# A Helical Minibinder Against a DUF3305 Protein

The target was a DUF3305 domain-containing protein from an Alphaproteobacteria bacterium.

Target sequence: MQADAEVYLGVVVERREIDNPWEDYIWRPVMVMPGAPMDVAWKDIHEGEGWKHFLARTLPLELHKSDTEGYRENLGQPVPLVFVALRPGEEVEEEEVEPFLLTACPHEASGYMESGDVIVEGVEMPPSVAAWLVEFVEQHHVDEPFRKRKNKRHEDRDQGSRPRGRFGGGVPS

Starting design: MFNFKDFSEELFKELMKKYLEYYEKYEELLKNSSDPSKLLYYFMRAEAYFAIAMRVKRAYKKNR

Predicted starting complex, target first:
């Protein structure tokens, strides 16, 4: 669906050497930064003993009115997070991972964590981004009766199916 | 005597000015990439000033 708001963030990833016979490196996202150029091409920005940081891509952080409860849960944590999803890269050996999605919604992030080929981790949300998210939530979130905000067909949760009823075969048990 | 509202507004403006100053330095390093050692420093300073500015603004609005 089309986003209700968005901001573009540069994604910094860390490559760290590991002591492993099958893998030379482990990858993780470490930071997101507003104001990064839209045409970023893997840029070395910082390094230390056994690790490097790359400004890998600039991606939109999209907000949706349907996700404001998730945003509130995130903002209620001691350190609000931007969740970054990485997948294997295809082009060059230095680009072994590719950031492809940002989300401020923990529920959306959890959906990607179930994939075996995707790394999903939260990085600290910059204060400027948090303020922007707070304004979005204040403008669009409607305080609902406790626990109830299923405005969609809540019967299509994680299985994407009708767990029971006539659609699922019609055999009650 | 002392006008707390005027002081708070001036403090907010000064903090946002500092935020913009550091943010511009950060953006310049991103474009030129001549010395990335200060990239994170300028970014973190900018965001710190922003956070402080927003706390001043929030405190001011709480007294409405």
């Amino acid at each position: 669906m089309q986003a209700d708001a968005e901001v573009y963030l540069g994604v910094v990833v860390e490559r760290r050497e590991i002591d492993n016979p099958w893998e030379d490196y482990i990858w993780r996202p470490v930071m997101v930064m507003p104001g990064a150029p839209m045409d970023v091409a893997w840029k070395d920005i910082h390094e230390g003993e056994g690790w490097k940081h790359f400004l890998a891509r600039t991606l939109p952080l999209e907000l949706h009115k349907s996700d404001t409860e998730g945003y509130r849960e995130n903002l209620g944590q001691p350190v609000p997070l931007v969740f970054v999803a990485l997948r294997p890269g295809e082009e060059v050996e230095e680009e072994e991972v590719e950031p492809f999605l940002l989300t401020a919604c923990p529920h959306e992030a959890s959906g990607y964590m179930e994939s075996g080929d995707v790394i999903v981790e939260g990085v600290e949300m910059p204060p400027s981004v948090a303020a922007w998210l707070v304004e979005f939530v204040e403008q669009h979130h409607v305080d609902e009766p406790f626990r109830k905000r299923k405005n969609k067909r809540h019967e299509d949760r994680d299985q994407g199916s009708r767990p029971r009823g006539r659609f699922g075969g019609g055999v009650p048990s | 005597m002392f006008n707390f509202k005027d002081f708070s507004e001036e403090l907010f403006k000064e903090l946002m000015k500092k935020y913009l100053e550091y943010y511009e330095k950060y953006e310049e390093l991103l474009k030129n990439s001549s010395d990335p050692s200060k990239l994170l420093y300028y970014f973190m300073r900018a965001e710190a000033y922003f956070a402080i500015a927003m706390r001043v603004k929030r405190a001011y609005k709480k007294n409405r």

The 64-residue binder presented two helices joined by a loop. Its first helix hydrogen-bonded to the backbone of target P34, G35 and K43. Its second ran from the target strands bearing M31, M33, I45 and H46 to the helix bearing P127, S128 and A131.

Every structure and binding outcome described here was computed, not measured. Each design was made from, and compared with, the best so far, called the baseline.

## 1. Y23R and L39K

Binder Y23, in the first helix, hydrogen-bonded to the backbone of target P34 and G35, while L39, in the second, lay against target I45. Predicted affinity decreased sharply, and no reliable pose emerged. A charged lysine may have suited the nonpolar I45 poorly, although either edit could have been responsible.

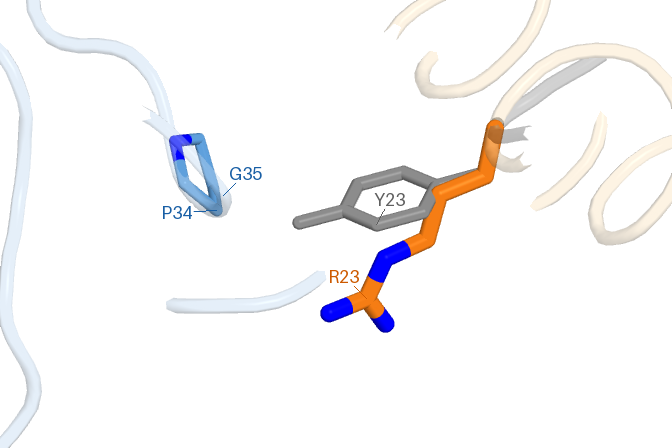
Y23R beside target P34 and G35, with the old side chain gray, the new one orange and target residues blue. These views use one predicted model apiece and draw its polar contacts as dashes; the discussion ignores those that don't recur across predictions.

## 2. Y26H and E47D

Y26, in the first helix, touched target M33 and hydrogen-bonded to the P34 backbone. E47, in the second, rested on target P126 and P127 and hydrogen-bonded to the backbone and side chain of S128. The design was predicted to bind far worse, and its position was uncertain. Both replacements were shorter, perhaps leaving their polar groups out of reach.

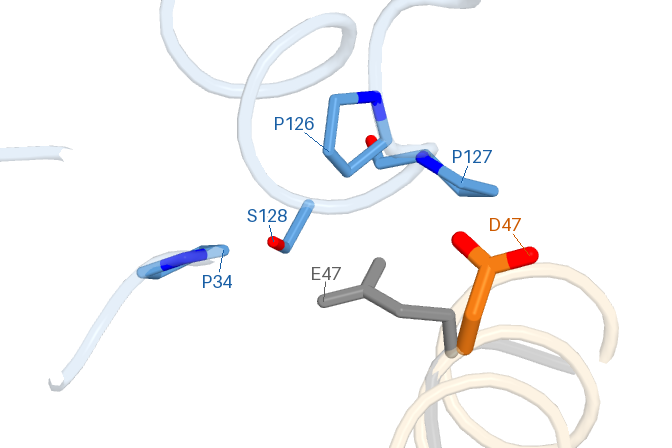
E47D overlaid on the baseline pose near target P34, P126, P127 and S128.

## 3. P36D and F50D

P36, in the binder's loop, met target I45, and F50, in the second helix, covered target P127, S128 and A131. Predicted affinity fell steeply, leaving no trustworthy pose. Carboxylates are costly to strip of water and were probably poor substitutes for these nonpolar rings.

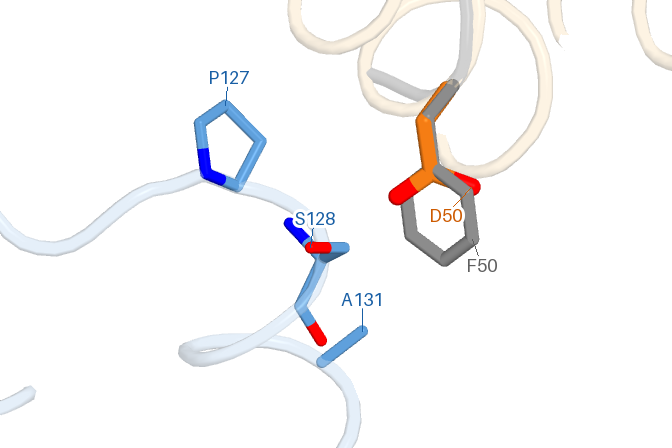
F50D overlaid on the baseline pose near target P127, S128 and A131.

## 4. Y23F and E47A

These edits removed the groups that hydrogen-bonded to target P34 and G35, and to S128, respectively. Much worse binding was predicted, without a dependable placement. Alanine could replace neither glutamate's bonds nor its reach across the prolines, a plausible cause that the paired edit left unproven.

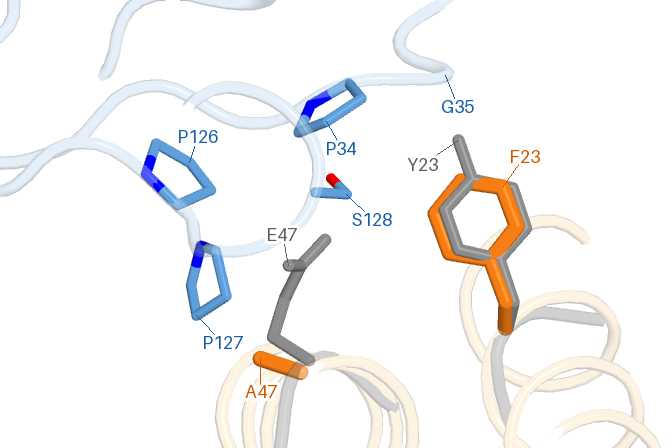
E47A and Y23F overlaid on the baseline pose near target P34, G35, P126, P127 and S128.

## 5. L40G and A51K

In the second helix, L40 contacted target M31 and H46, and A51 touched target P127. Predicted affinity decreased greatly, and the pose was unresolved. Glycine may have left a cavity and loosened the helix, while lysine may have crowded the proline.

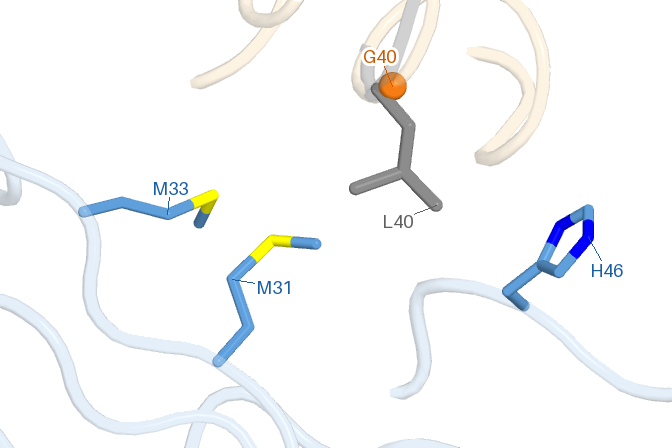
L40G overlaid on the baseline pose near target M31, M33 and H46.

## 6. S33W and F43Y

The binder's loop residue S33 touched target K43. F43, in the second helix, nestled among target M31, M33, P34 and P126. Predicted affinity was essentially unchanged.

The tryptophan reached target K43, I45 and L55 and hydrogen-bonded to the D44 backbone. The tyrosine bonded to the target's V32 backbone but left M31 and P126, and binder L30 lost its hydrogen bond to K43. Gains and losses may have cancelled, and neither edit was kept.

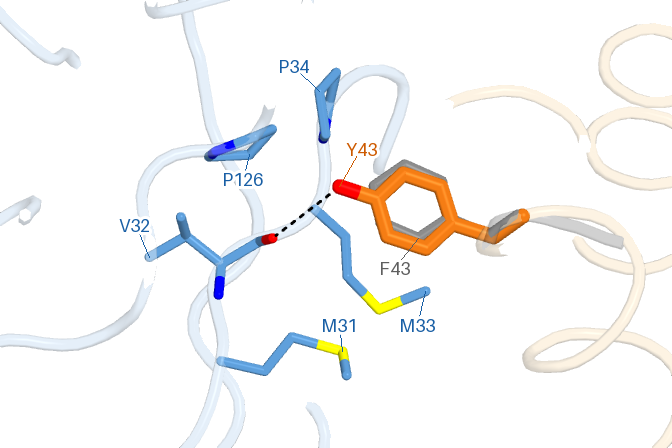
F43Y near target M31, V32, M33, P34 and P126, with the old binder overlaid on the new pose.

## 7. F12Y and Y23K

Both sites lay in the first helix, where F12 had no lasting target contact and Y23 bonded to target P34 and G35. Predicted affinity increased greatly, and this design became the baseline.

Neither new residue touched the target consistently, though binder L39 gained contact with target M33. The contacts did not readily explain the gain or apportion it. Y23's hydrogen bonds were evidently dispensable here, shifting suspicion in designs 1 and 4 toward L39K and E47A.

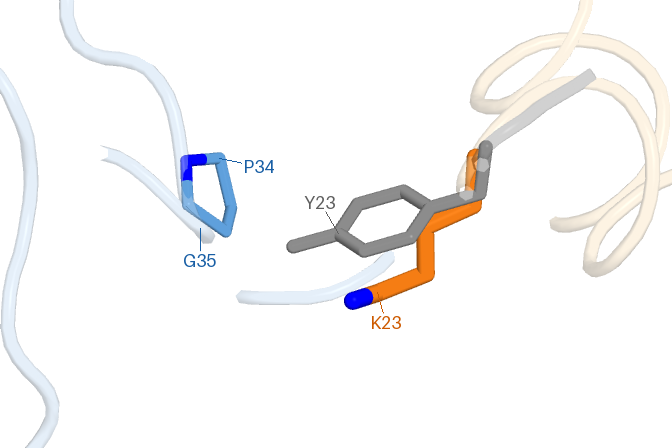
Y23K near target P34 and G35.

## 8. Y26F and K61R

Y26 touched target M33 and bonded to the P34 backbone, whereas K61, late in the second helix, had no regular partner. The design was predicted to bind much worse. Phenylalanine lay against target M33 and G35 but could not form the hydrogen bond. Since R61 stayed out of contact, the missing hydroxyl was the likelier cause.

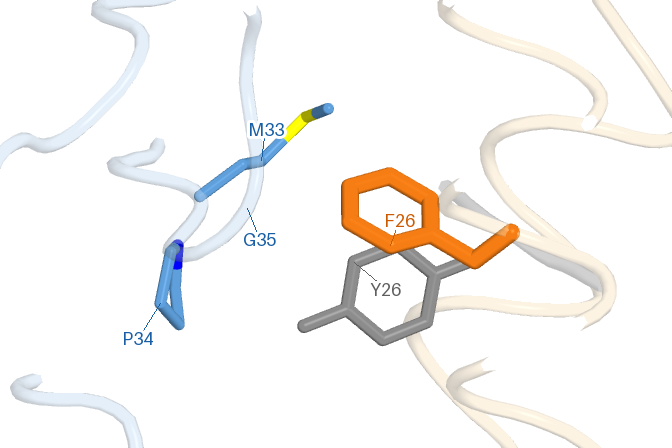
Y26F near target M33, P34 and G35.

## 9. F43H and M54I

F43 sat among target M31, M33, P34 and P126, while M54, farther along its helix, made no stable contact. A large decrease in predicted affinity followed. Histidine kept the methionines but lost both prolines, and I54 remained unengaged. The smaller, more polar ring probably filled this nonpolar site poorly.

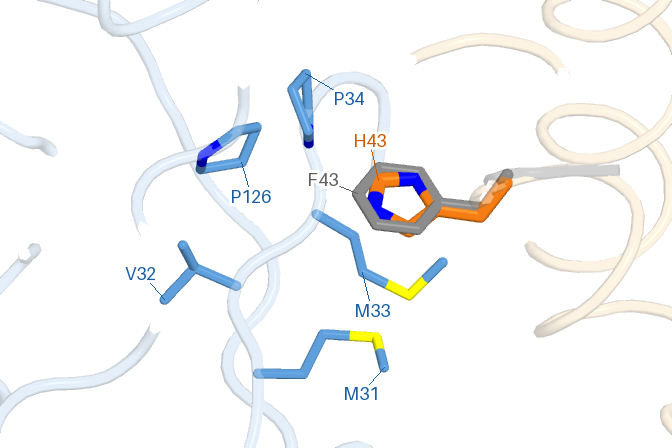
F43H near target M31, V32, M33, P34 and P126.

## 10. E27Q and R64K

E27, in the baseline's first helix, rested on target G35, and the terminal R64 had no steady partner. Predicted affinity held about level. Glutamine preserved the G35 contact and K64 added none, suggesting that the charge at 27 mattered little. The baseline stood.

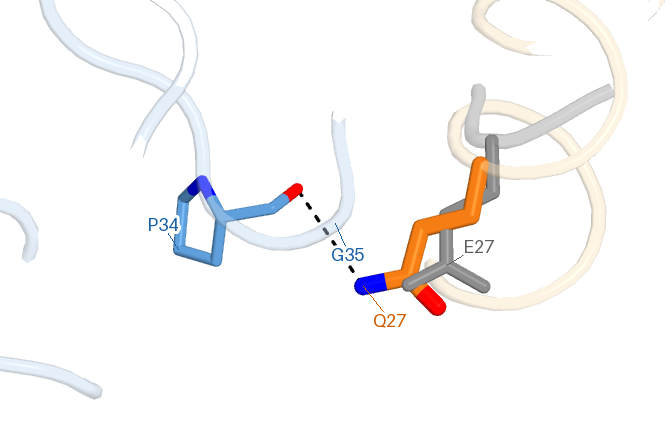
E27Q near target P34 and G35.

## 11. E47V and F50K

E47 and F50 together covered target P126, P127, S128 and A131. The design was predicted to bind far worse and could not be placed with confidence. Valine lacked a hydrogen-bonding side chain and lysine lacked an aromatic face, so both probably weakened the hold on this helix.

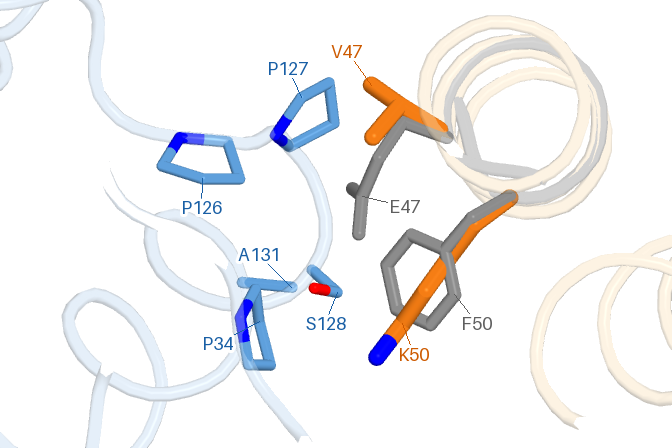
E47V and F50K overlaid on the baseline pose near target P34, P126, P127, S128 and A131.

## 12. E27L and E47D

E27 touched target G35, and E47 spanned the target's P126 and P127 while bonding to S128. Predicted affinity dropped substantially.

Leucine only grazed target G35 and P37. Aspartate retained the S128 bonds, but the binder shifted and F50 lost target P127 and A131. A side chain one carbon shorter may have preserved its bonds at its neighbor's expense.

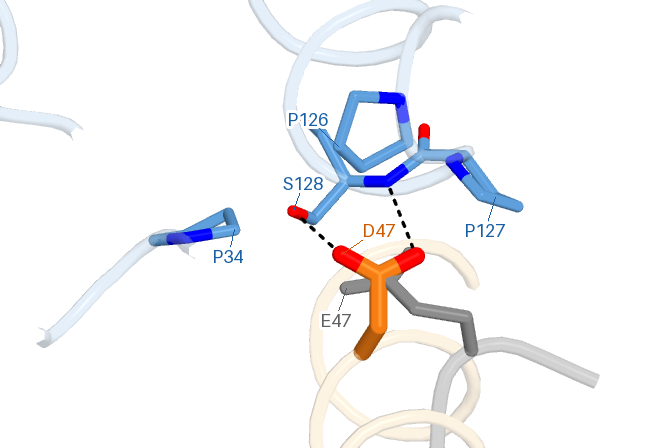
E47D near target P34, P126, P127 and S128.

## 13. K31Y and L40Y

K31, in the binder's first helix, brushed target P37 and K43. In this baseline, L40 contacted only target M31. The design was predicted to bind better and became the new baseline.

Y31 settled on target P37. Y40 reached target M31, I45, H46 and H53, hydrogen-bonding to the last. A broad ring with a polar tip seemed well suited to this mixed surface, though neither tyrosine was tested alone.

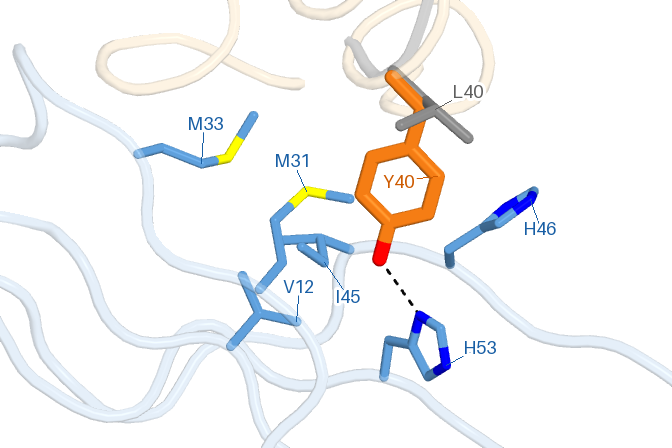
L40Y near target V12, M31, M33, I45, H46 and H53.

## 14. L20Y and F50L

L20, in the first helix, had no persistent target contact, while F50 covered target P127, S128 and A131. Predicted affinity decreased markedly. Y20 made no steady contact either, and L50 kept only S128. Although binder M54 picked up A131, leucine apparently could not replace the flat ring against P127.

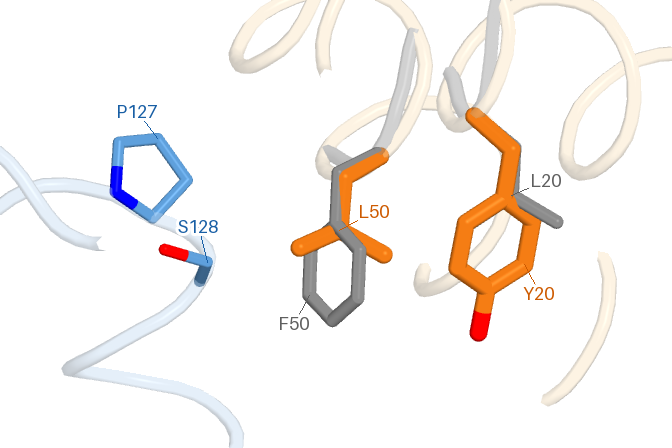
F50L and L20Y near target P127 and S128, with the old binder overlaid on the new pose.

## 15. F43Y and E47D

F43 occupied the site formed by target M31, M33, P34 and P126, one helical turn from E47 and its bonds to S128. Far worse binding was predicted.

Tyrosine again bonded to the target's V32 backbone and aspartate held S128, but both lost P126, and D47 and F50 lost P127. Because F43Y had been tolerated alongside S33W, E47D was the stronger suspect.

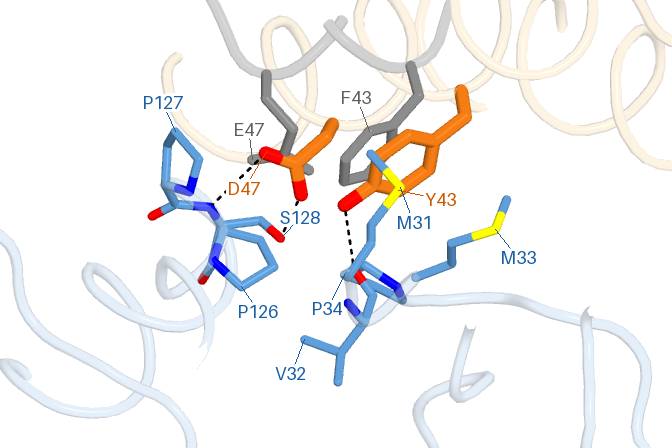
F43Y and E47D near target M31, V32, M33, P34, P126, P127 and S128.

## 16. S8L and E47D

S8, early in the first helix, had no regular target contact, while E47 engaged target P126, P127 and S128. Predicted affinity decreased sharply.

L8 stayed off the interface. Aspartate kept the S128 bonds but lost P127, and F50 slipped from target P127 and A131. Although E47D was never tried alone, the recurring pattern suggested that glutamate's length held the second helix in register.

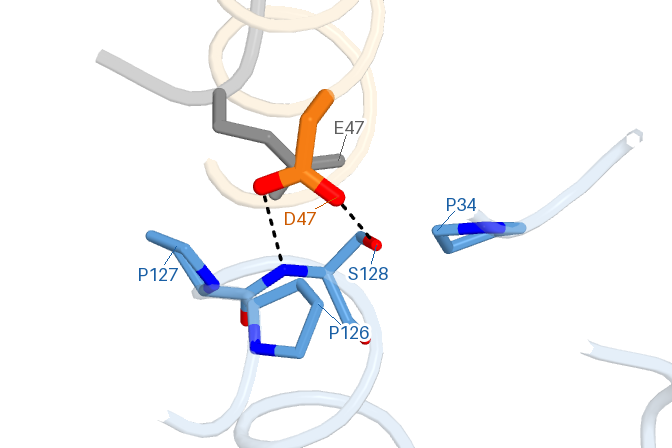
E47D near target P34, P126, P127 and S128.

## The final design

Design 13 was the best overall, carrying F12Y, Y23K, K31Y and L40Y. It was predicted to bind far better than the start, with a confidently modelled interface.

Final sequence: MFNFKDFSEELYKELMKKYLEYKEKYEELLYNSSDPSKLYYYFMRAEAYFAIAMRVKRAYKKNR

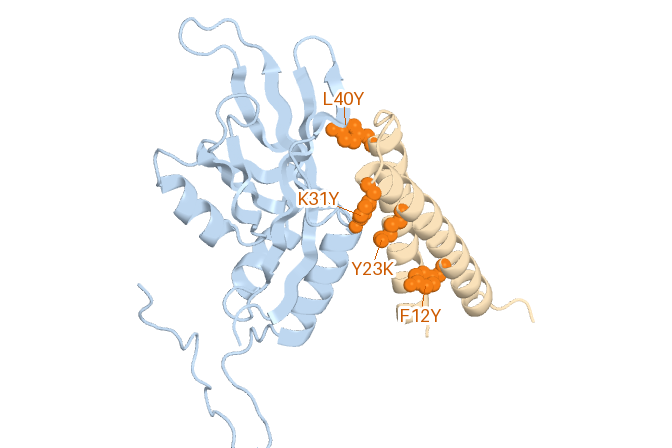
The final complex, with the target pale blue, the binder pale orange and side chains that differ from the start as orange spheres.

## What this target wants

The predictions favored a second helix with glutamate at 47, bonding to target S128 across P126 and P127, flanked by phenylalanines at 43 and 50 that covered the target's methionines and prolines. Tyrosine at 40 suited the target strands around H53. In the first helix, they favored a tyrosine at 26, whose hydroxyl reached the target's P34 backbone, and another at 31 against P37. The largest predicted gain came from Y12 with K23, for reasons that remained unclear.

The predictions disfavored shortening E47, shrinking the rings at 26, 43 and 50, removing the side chain at 40, and placing charges at the nonpolar positions 36, 39, 50 and 51. Because all edits came in pairs, each preference remained an inference.